# Recognizing a mixed polar and nonpolar site on a DUF4351 protein

A surface that mixes charged side chains, small hydrophobic groups and an exposed loop poses a problem of balance: a binder must cover the nonpolar parts without stranding the polar ones. The target here is a DUF4351 domain-containing protein from Fimbriiglobus ruber, and the binder is an antibody Fv.

Target sequence: MEMTESQVVNEWISRGEARGRLVGRRQSLLRLLTKRFSGAVPDEVVRFINEQESPEVLDHWFDAAVEVYTFPQFLAVLKM

Starting design: VH: QVQLQQSGPELVRPGASVKMSCKASGYTFTTLFMHWVKQRPGQALEWIGMIDRRSGRETLNQKFRGKATLNVDKSSNTAYMQLSSLTSEDSAVYYCARNKRPRLYWGQGTTLTVSS VL: DIQMTQSPASLSASVGETVTITCRASENIYKYLTWYQQKQGKSPQLLVYNADTLEEGVPSRFSGSGSGTQFSLKINSLQPEDFGGYFCQHHYELPLTFGGGTKLEVK

Computed backbone of the complex, before any changes:
Amino acid sequence: MEMTESQVVNEWISRGEARGRLVGRRQSLLRLLTKRFSGAVPDEVVRFINEQESPEVLDHWFDAAVEVYTFPQFLAVLKM
Amino acid sequence: QVQLQQSGPELVRPGASVKMSCKASGYTFTTLFMHWVKQRPGQALEWIGMIDRRSGRETLNQKFRGKATLNVDKSSNTAYMQLSSLTSEDSAVYYCARNKRPRLYWGQGTTLTVSS
Amino acid sequence: DIQMTQSPASLSASVGETVTITCRASENIYKYLTWYQQKQGKSPQLLVYNADTLEEGVPSRFSGSGSGTQFSLKINSLQPEDFGGYFCQHHYELPLTFGGGTKLEVK
Repeated sequence: MEMTESQVVNEWISRGEARGRLVGRRQSLLRLLTKRFSGAVPDEVVRFINEQESPEVLDHWFDAAVEVYTFPQFLAVLKM
Repeated sequence: QVQLQQSGPELVRPGASVKMSCKASGYTFTTLFMHWVKQRPGQALEWIGMIDRRSGRETLNQKFRGKATLNVDKSSNTAYMQLSSLTSEDSAVYYCARNKRPRLYWGQGTTLTVSS
Repeated sequence: DIQMTQSPASLSASVGETVTITCRASENIYKYLTWYQQKQGKSPQLLVYNADTLEEGVPSRFSGSGSGTQFSLKINSLQPEDFGGYFCQHHYELPLTFGGGTKLEVK
């Protein structure tokens, strides 16, 4: 019972779209942090964000980055 | 779009505790933090603290440590504040507010009267 | 903590007059200042944010100005509905703090 060619192609497209949405979320969050906190995001924070595979968690972190007043408050949300 | 509905007025005796609620309702609510503010007549408003409605983690003004405890029930989209060891100084209107940085949008307030 | 000093505490004026309310911050808060109106028995309503940006739906007779440590709310040509309470709030850091308020009363 092998997948049809159409099923294989559709799976590849879906994986590409999911990966693109994760990369987009990571990039938007990092850009927001840079703009709000006047500088480069520390490398360890960049790695931590780029290792996150849950779009829901990335959305939570984005919402926090919009609303917190200081960078340490944001780090507390990340549990760093 | 989003409404904050707070629980009704409370009349309590000194030394008791009280728990008040703030329910967010309406369209999809994306604001993460819920703030709590105290207003006594003739005095400046005081920020009590805020709660992360997803994680349940509170951040309190140092002035209210030991006095206020913040909680959230994710399933009902309701934030709670408990005030303990009540005195007449705790008589006030208490607001919940959502943060749409840099500004707050407020609930209708809950009046607390502590009377001996 | 950043202290907000608001003046005057009370102000009497007539319909059609122009009034100004001020807030001073104890430290530089740049433009992270918001003005609210609060009618007796009601929750605060947003007027101006980021010191000088008028909230949608607020009449253009309201205007905010200032930066750093000195801020003003100006109300041109007062209308009957403008009487009530006004206060400022900063959003620069935690804890959030508020001005002491101004009670604007009809003369």

HC and LC denote the antibody's heavy and light chains, each numbered sequentially, and residues without either label belong to the target. Initially, the HC meets a helix running through His60 and Glu67, while both chains surround Tyr69 in the following loop.

Each trial modifies the reference, meaning the best design so far. All structures and binding effects are computed estimates that only experiment could confirm.

## Trial 1

The changes are HC T31S, D52N, N99D and R101N. HC Thr31 grazes Glu67, HC Asp52 hydrogen-bonds to His60, and HC Asn99 bonds to Tyr69 and the Glu67 backbone. HC Arg101 lies against Tyr69 and the like-charged Arg36.

With these changes, the binder appears in the model to bind less tightly, and no reliable pose emerges. A new carboxylate near Glu67 may be unfavorable, but its effect is not isolated.

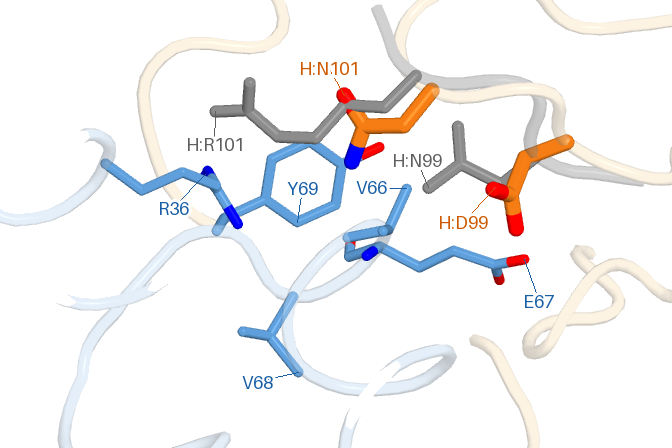
HC R101N and N99D near Arg36, Glu67 and Tyr69, with old side chains gray, new ones orange and target residues blue. Here and below, any dashes link polar atoms that lie close in one sampled model; the discussion ignores those that don't recur across predictions.

## Trial 2

HC L32P and R54K accompany LC H91L and E93K. HC Leu32 contacts His60, Asp63 and Ala64, and its backbone bonds to Glu67. HC Arg54 touches His60, LC His91 touches Tyr69, and LC Glu93 has no consistent partner.

Carrying these changes, the binder is predicted to attach less firmly. Its placement is uncertain. Proline lacks an amide hydrogen, which could disturb the backbone bond.

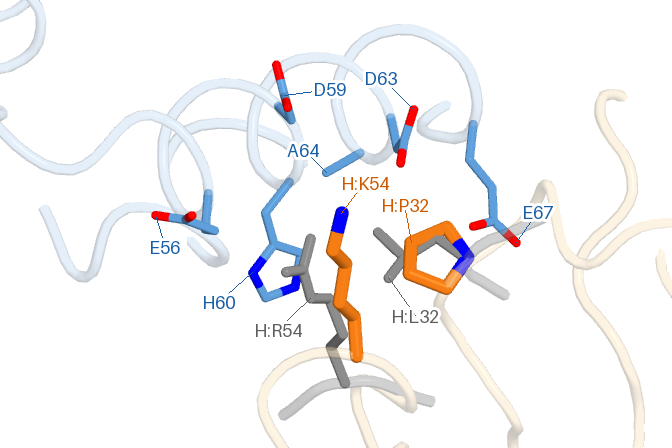
HC L32P and R54K beside His60, Asp63, Ala64 and Glu67.

## Trial 3

HC R101H and LC H91Y replace two neighbors of Tyr69, the first of which also meets Arg36.

Relative to the reference, the pair makes a poorer predicted binder, with no dependable pose. Either new ring might fit badly around Tyr69.

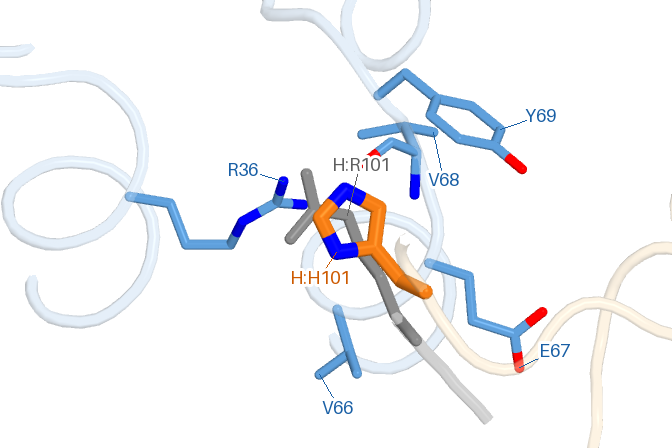
HC R101H near Arg36, Glu67 and Tyr69.

## Trial 4

HC T30S trims a threonine that brushes Glu67. HC N99Q lengthens the amide that bonds to Tyr69 and the Glu67 backbone.

With both, the modelled binder appears to bind more tightly, and it becomes the reference. HC Ser30 makes no lasting contact, while HC Gln99 keeps the bond to Glu67 and rests against Tyr69. The HC Arg101 backbone now bonds to Glu67, and those of HC Leu32 and Phe33 no longer do. The longer amide may seat the loop better, although neither change is tested alone.

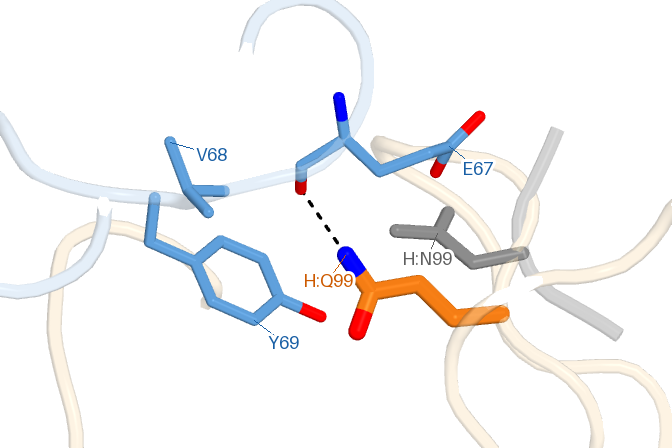
HC N99Q beside Glu67, Val68 and Tyr69.

## Trial 5

This trial combines HC D52N, R57S, Q99E and R101F. HC Asp52 bonds to His60, while HC Arg57, Gln99 and Arg101 bond to the backbones of Ala76, Glu67 and Val66, respectively.

So altered, the binder is expected to attach far less firmly, and it cannot be placed reliably. Glutamate and phenylalanine cannot donate side-chain hydrogen bonds to backbone carbonyls, which may contribute.

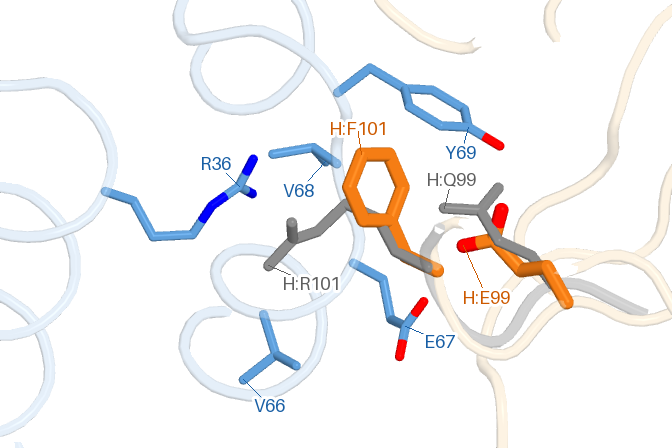
HC R101F and Q99E near Arg36, Val66, Glu67 and Tyr69.

## Trial 6

HC F33P replaces a ring lying against Glu67 and Val68, and HC R57Y replaces the arginine bonded to the Ala76 backbone.

Together they make a much poorer predicted binder, without a credible pose. Lost aromatic coverage is one plausible cause.

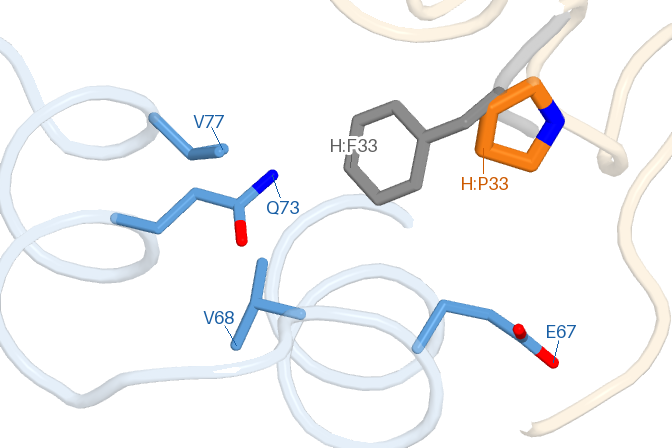
HC F33P near Glu67, Val68, Gln73 and Val77.

## Trial 7

The changes are HC L32H, F33V, M50Y and R54K. HC Leu32 and Phe33 cover the helix from His60 to Val68, HC Met50 skims Gln73, and HC Arg54 touches His60 and forms a salt bridge with Asp63.

With this set, the binder appears far weaker in the calculation, and its position is unresolved. Reshaping adjacent hydrophobic residues may spoil the fit to the helix.

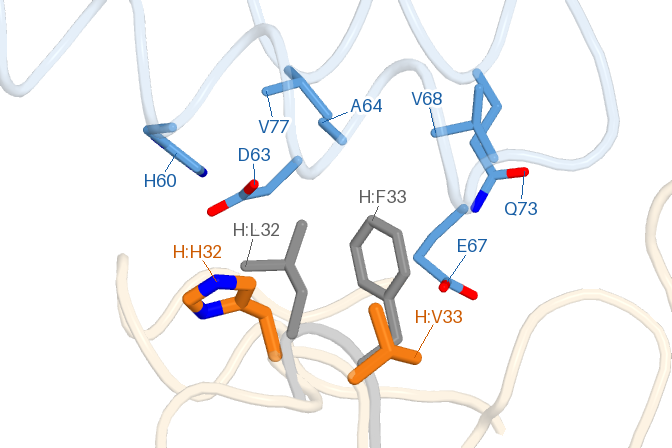
HC F33V and L32H near His60, Ala64, Glu67 and Val68.

## Trial 8

HC S30T and Q99N restore the starting residues, alongside HC R101G and P102R. HC Gln99 and Arg101 engage Glu67 and Tyr69, whereas HC Ser30 and Pro102 have no regular contacts.

The variant is predicted to attach less firmly. It adopts a different pose, with HC Asn99 against Glu5, HC Thr30 and Gly101 in marginal contact, and HC Arg102 touching Val8 and pairing with Glu11 near Arg15. The new salt bridge apparently cannot repay the loss of the original site.

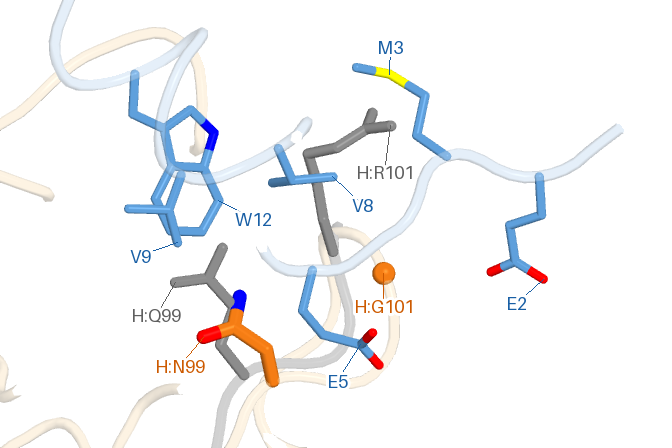
HC R101G and Q99N near Met3, Glu5 and Val8.

## Trial 9

LC L96W puts a bulky indole in place of a leucine that contacts Tyr69.

Relative to the reference, this makes a much poorer predicted binder. No trustworthy pose is found, so crowding in these particular surroundings is only a conjecture.

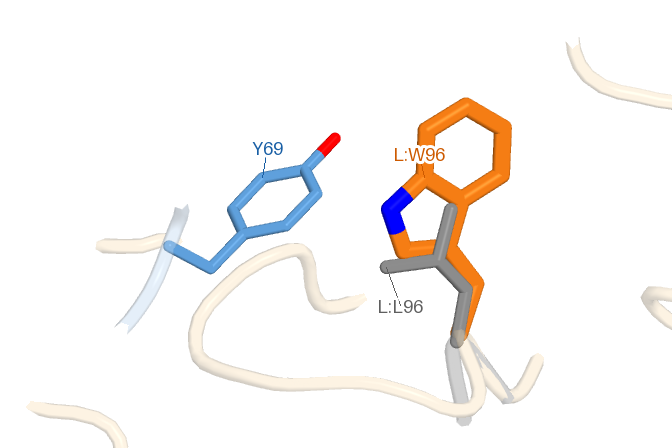
LC L96W beside Tyr69.

## Trial 10

LC K31N removes the positive charge of a lysine that has no stable contact with the target.

With K31N, the modelled binder appears to bind far more tightly, and the change is carried forward. LC Asn31 also lacks a partner, so direct contacts do not explain the gain. An effect on loop shape or overall charge is possible.

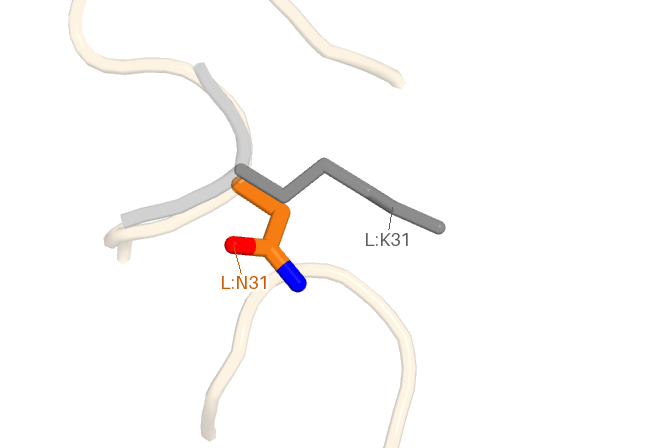
LC K31N, with no target residue close enough to be drawn.

## Trial 11

HC L32H, S55Q and R57K join LC L94K. HC Leu32 covers His60, Asp63 and Ala64, HC Ser55 grazes His60, and HC Arg57 bonds to the Ala76 backbone. LC Leu94 meets Tyr69 and Gln73.

Carrying these, the binder is expected to attach much less firmly, and its pose is indeterminate. Exchanging leucines for polar residues may sacrifice useful nonpolar contact.

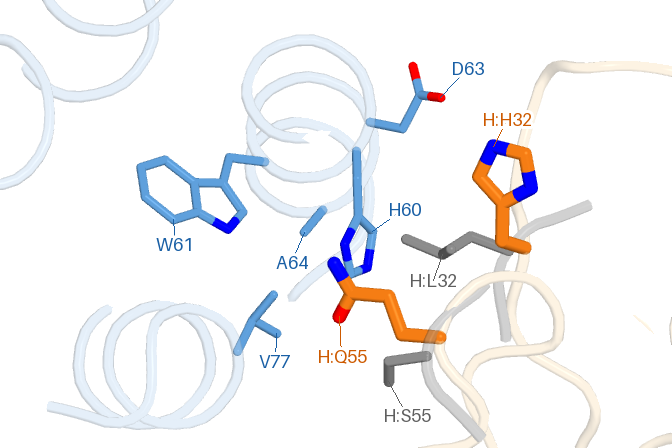
HC L32H and S55Q near His60, Asp63 and Ala64.

## Trial 12

HC F33Y adds a hydroxyl to the ring contacting Glu67 and Val68, while HC L104F enlarges a residue at the fringe of Tyr69.

The pair makes a far poorer predicted binder. In an altered pose, HC Tyr33 meets Glu5 and Val9, and HC Phe104 has no consistent contact. The original site may not accommodate the hydroxyl, though either change could be responsible.

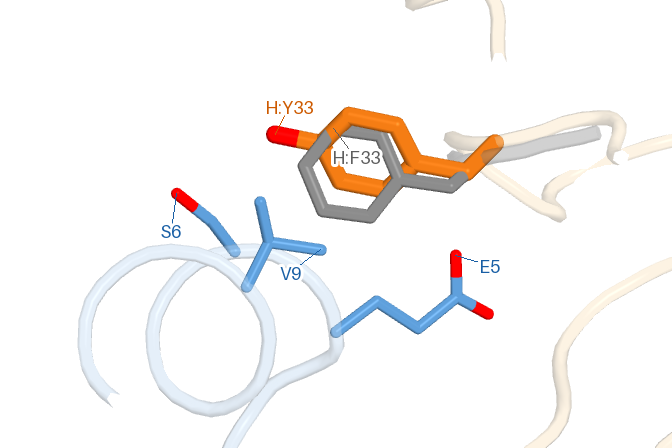
HC F33Y near Glu5, Ser6 and Val9.

## Trial 13

The changes are LC Y32K, Y92H, E93D and L96W. LC Tyr32 has no regular partner, LC Tyr92 and Glu93 only brush Tyr69 and Thr70, and LC Leu96 lies against Tyr69.

With all four, the binder appears to bind more tightly in the model, and it becomes the reference. LC Lys32 touches Thr70, the LC His92 backbone bonds to Thr70, LC Asp93 meets Pro72, and LC Trp96 contacts Tyr69. HC Phe33 gains Ala64 and Val77, although HC Gln99 loses some hydrogen bonding and LC Leu94 leaves Tyr69.

Broader coverage of the target loop may explain the gain. Since L96W alone fares badly in trial 9, its acceptance probably depends on the accompanying changes or on LC Asn31.

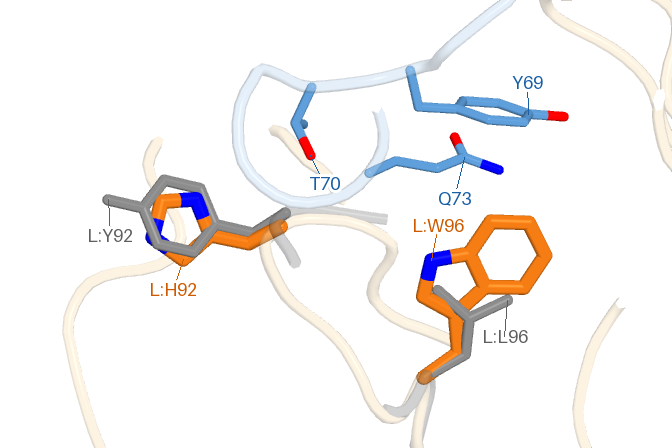
LC Y92H and L96W near Tyr69, Thr70 and Gln73.

## Trial 14

HC P102D replaces a proline whose backbone now hydrogen-bonds to Tyr69.

Carrying P102D, the binder is predicted to attach far less firmly. HC Asp102 touches Tyr69 without that bond, HC Gln99 and Lys100 lose interactions with Glu67, and HC Arg101 leaves Tyr69. Proline's rigidity probably holds this loop in a useful shape.

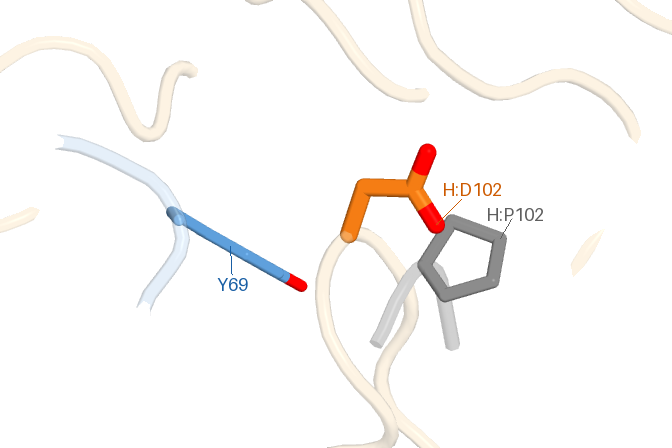
HC P102D beside Tyr69.

## Trial 15

HC F33V shrinks the side chain that spans Ala64, Glu67, Val68 and Val77.

This single change makes a much poorer predicted binder, with no convincing pose. Valine is hydrophobic too, so the ring's size and shape seem to matter.

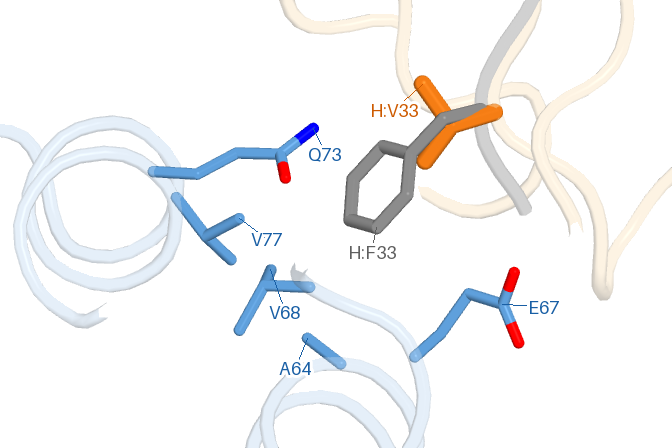
HC F33V near Ala64, Glu67, Val68 and Val77.

## Trial 16

HC R57T removes a positive charge that lies against the similarly charged Lys79.

With R57T, the modelled binder appears to bind about as tightly, and the reference stands. HC Thr57 still touches Lys79. Any relief of repulsion seems small, or is offset by losing the longer side chain.

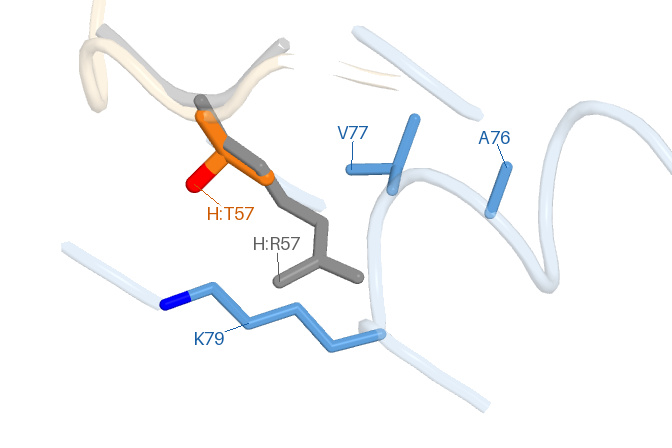
HC R57T near Ala76, Val77 and Lys79.

## Trial 17

HC D52L substitutes a nonpolar side chain for the carboxylate bonded to His60.

Carrying D52L, the binder is expected to attach less firmly. HC Leu52 contacts Val77 instead, and HC Phe33 trades Ala64, Glu67 and Val68 for Gln73. The bond to His60 may keep the binder aligned along the helix.

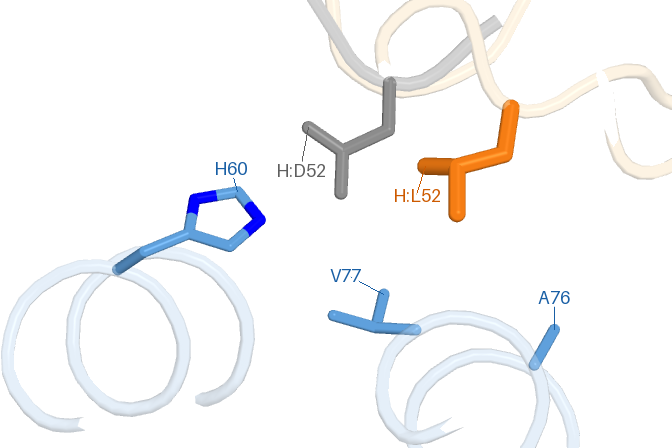
HC D52L near His60, Ala76 and Val77.

## Trial 18

HC D52M and P102I replace the aspartate bonded to His60 and the proline whose backbone bonds to Tyr69.

Relative to the reference, they make a far poorer predicted binder. HC Met52 meets Val77 and HC Ile102 touches Tyr69, but both hydrogen bonds disappear, and HC Gln99 no longer lies against Glu67 or Tyr69. Nonpolar contact seems a poor substitute for these directional bonds.

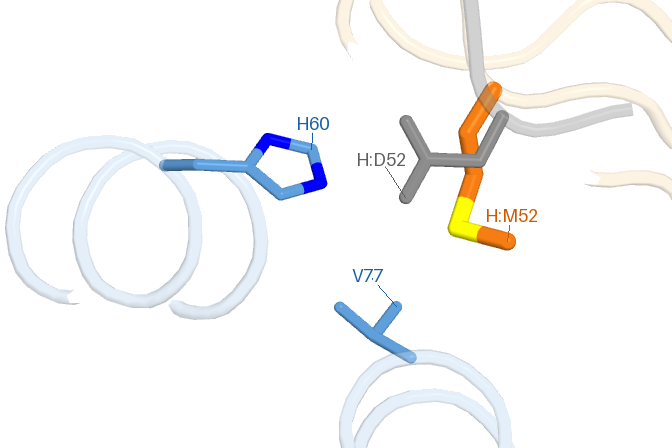
HC D52M near His60 and Val77.

## What this target wants from a binder

The best design comes from trial 13 and carries HC T30S and N99Q with LC K31N, Y32K, Y92H, E93D and L96W. Its interface is confidently modelled, and its predicted binding is far better than the starting design's.

Final design: VH: QVQLQQSGPELVRPGASVKMSCKASGYTFSTLFMHWVKQRPGQALEWIGMIDRRSGRETLNQKFRGKATLNVDKSSNTAYMQLSSLTSEDSAVYYCARQKRPRLYWGQGTTLTVSS VL: DIQMTQSPASLSASVGETVTITCRASENIYNKLTWYQQKQGKSPQLLVYNADTLEEGVPSRFSGSGSGTQFSLKINSLQPEDFGGYFCQHHHDLPWTFGGGTKLEVK

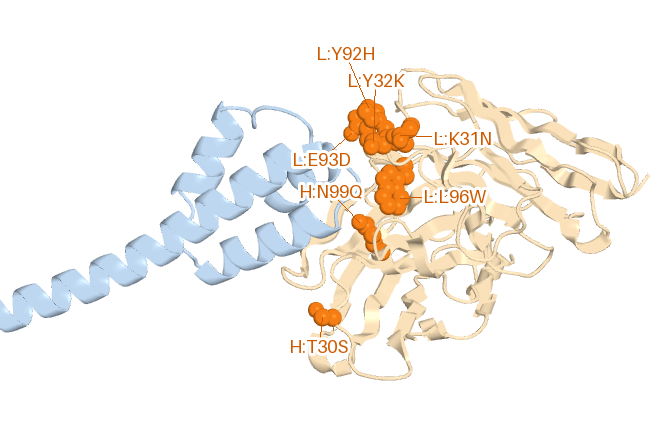
The final complex, with the target pale blue, the binder pale orange and side chains that differ from the start as orange spheres.

Along the helix, the predictions favor a phenyl ring at HC 33 over Ala64, Val68 and Val77, and an aspartate at HC 52 for His60. HC Leu32 and Arg54 complete this face, the latter pairing with Asp63, though neither is varied alone.

Around Glu67 and Tyr69, they favor a neutral amide at HC 99, arginine at HC 101 and proline at HC 102, with the clearest evidence for the proline. LC His91 and Trp96 flank Tyr69, while LC Lys32, His92 and Asp93 extend the interface to Thr70 and Pro72 and are best adopted together with the tryptophan. Away from direct contact, asparagine is preferred to lysine at LC 31, and at the rim HC 57 accepts arginine or threonine.

The predictions discourage shrinking HC Phe33, making HC 52 nonpolar, replacing HC Pro102 or enlarging LC 96 in isolation. Like charges that sit close together, as near Lys79, are not necessarily worth removing.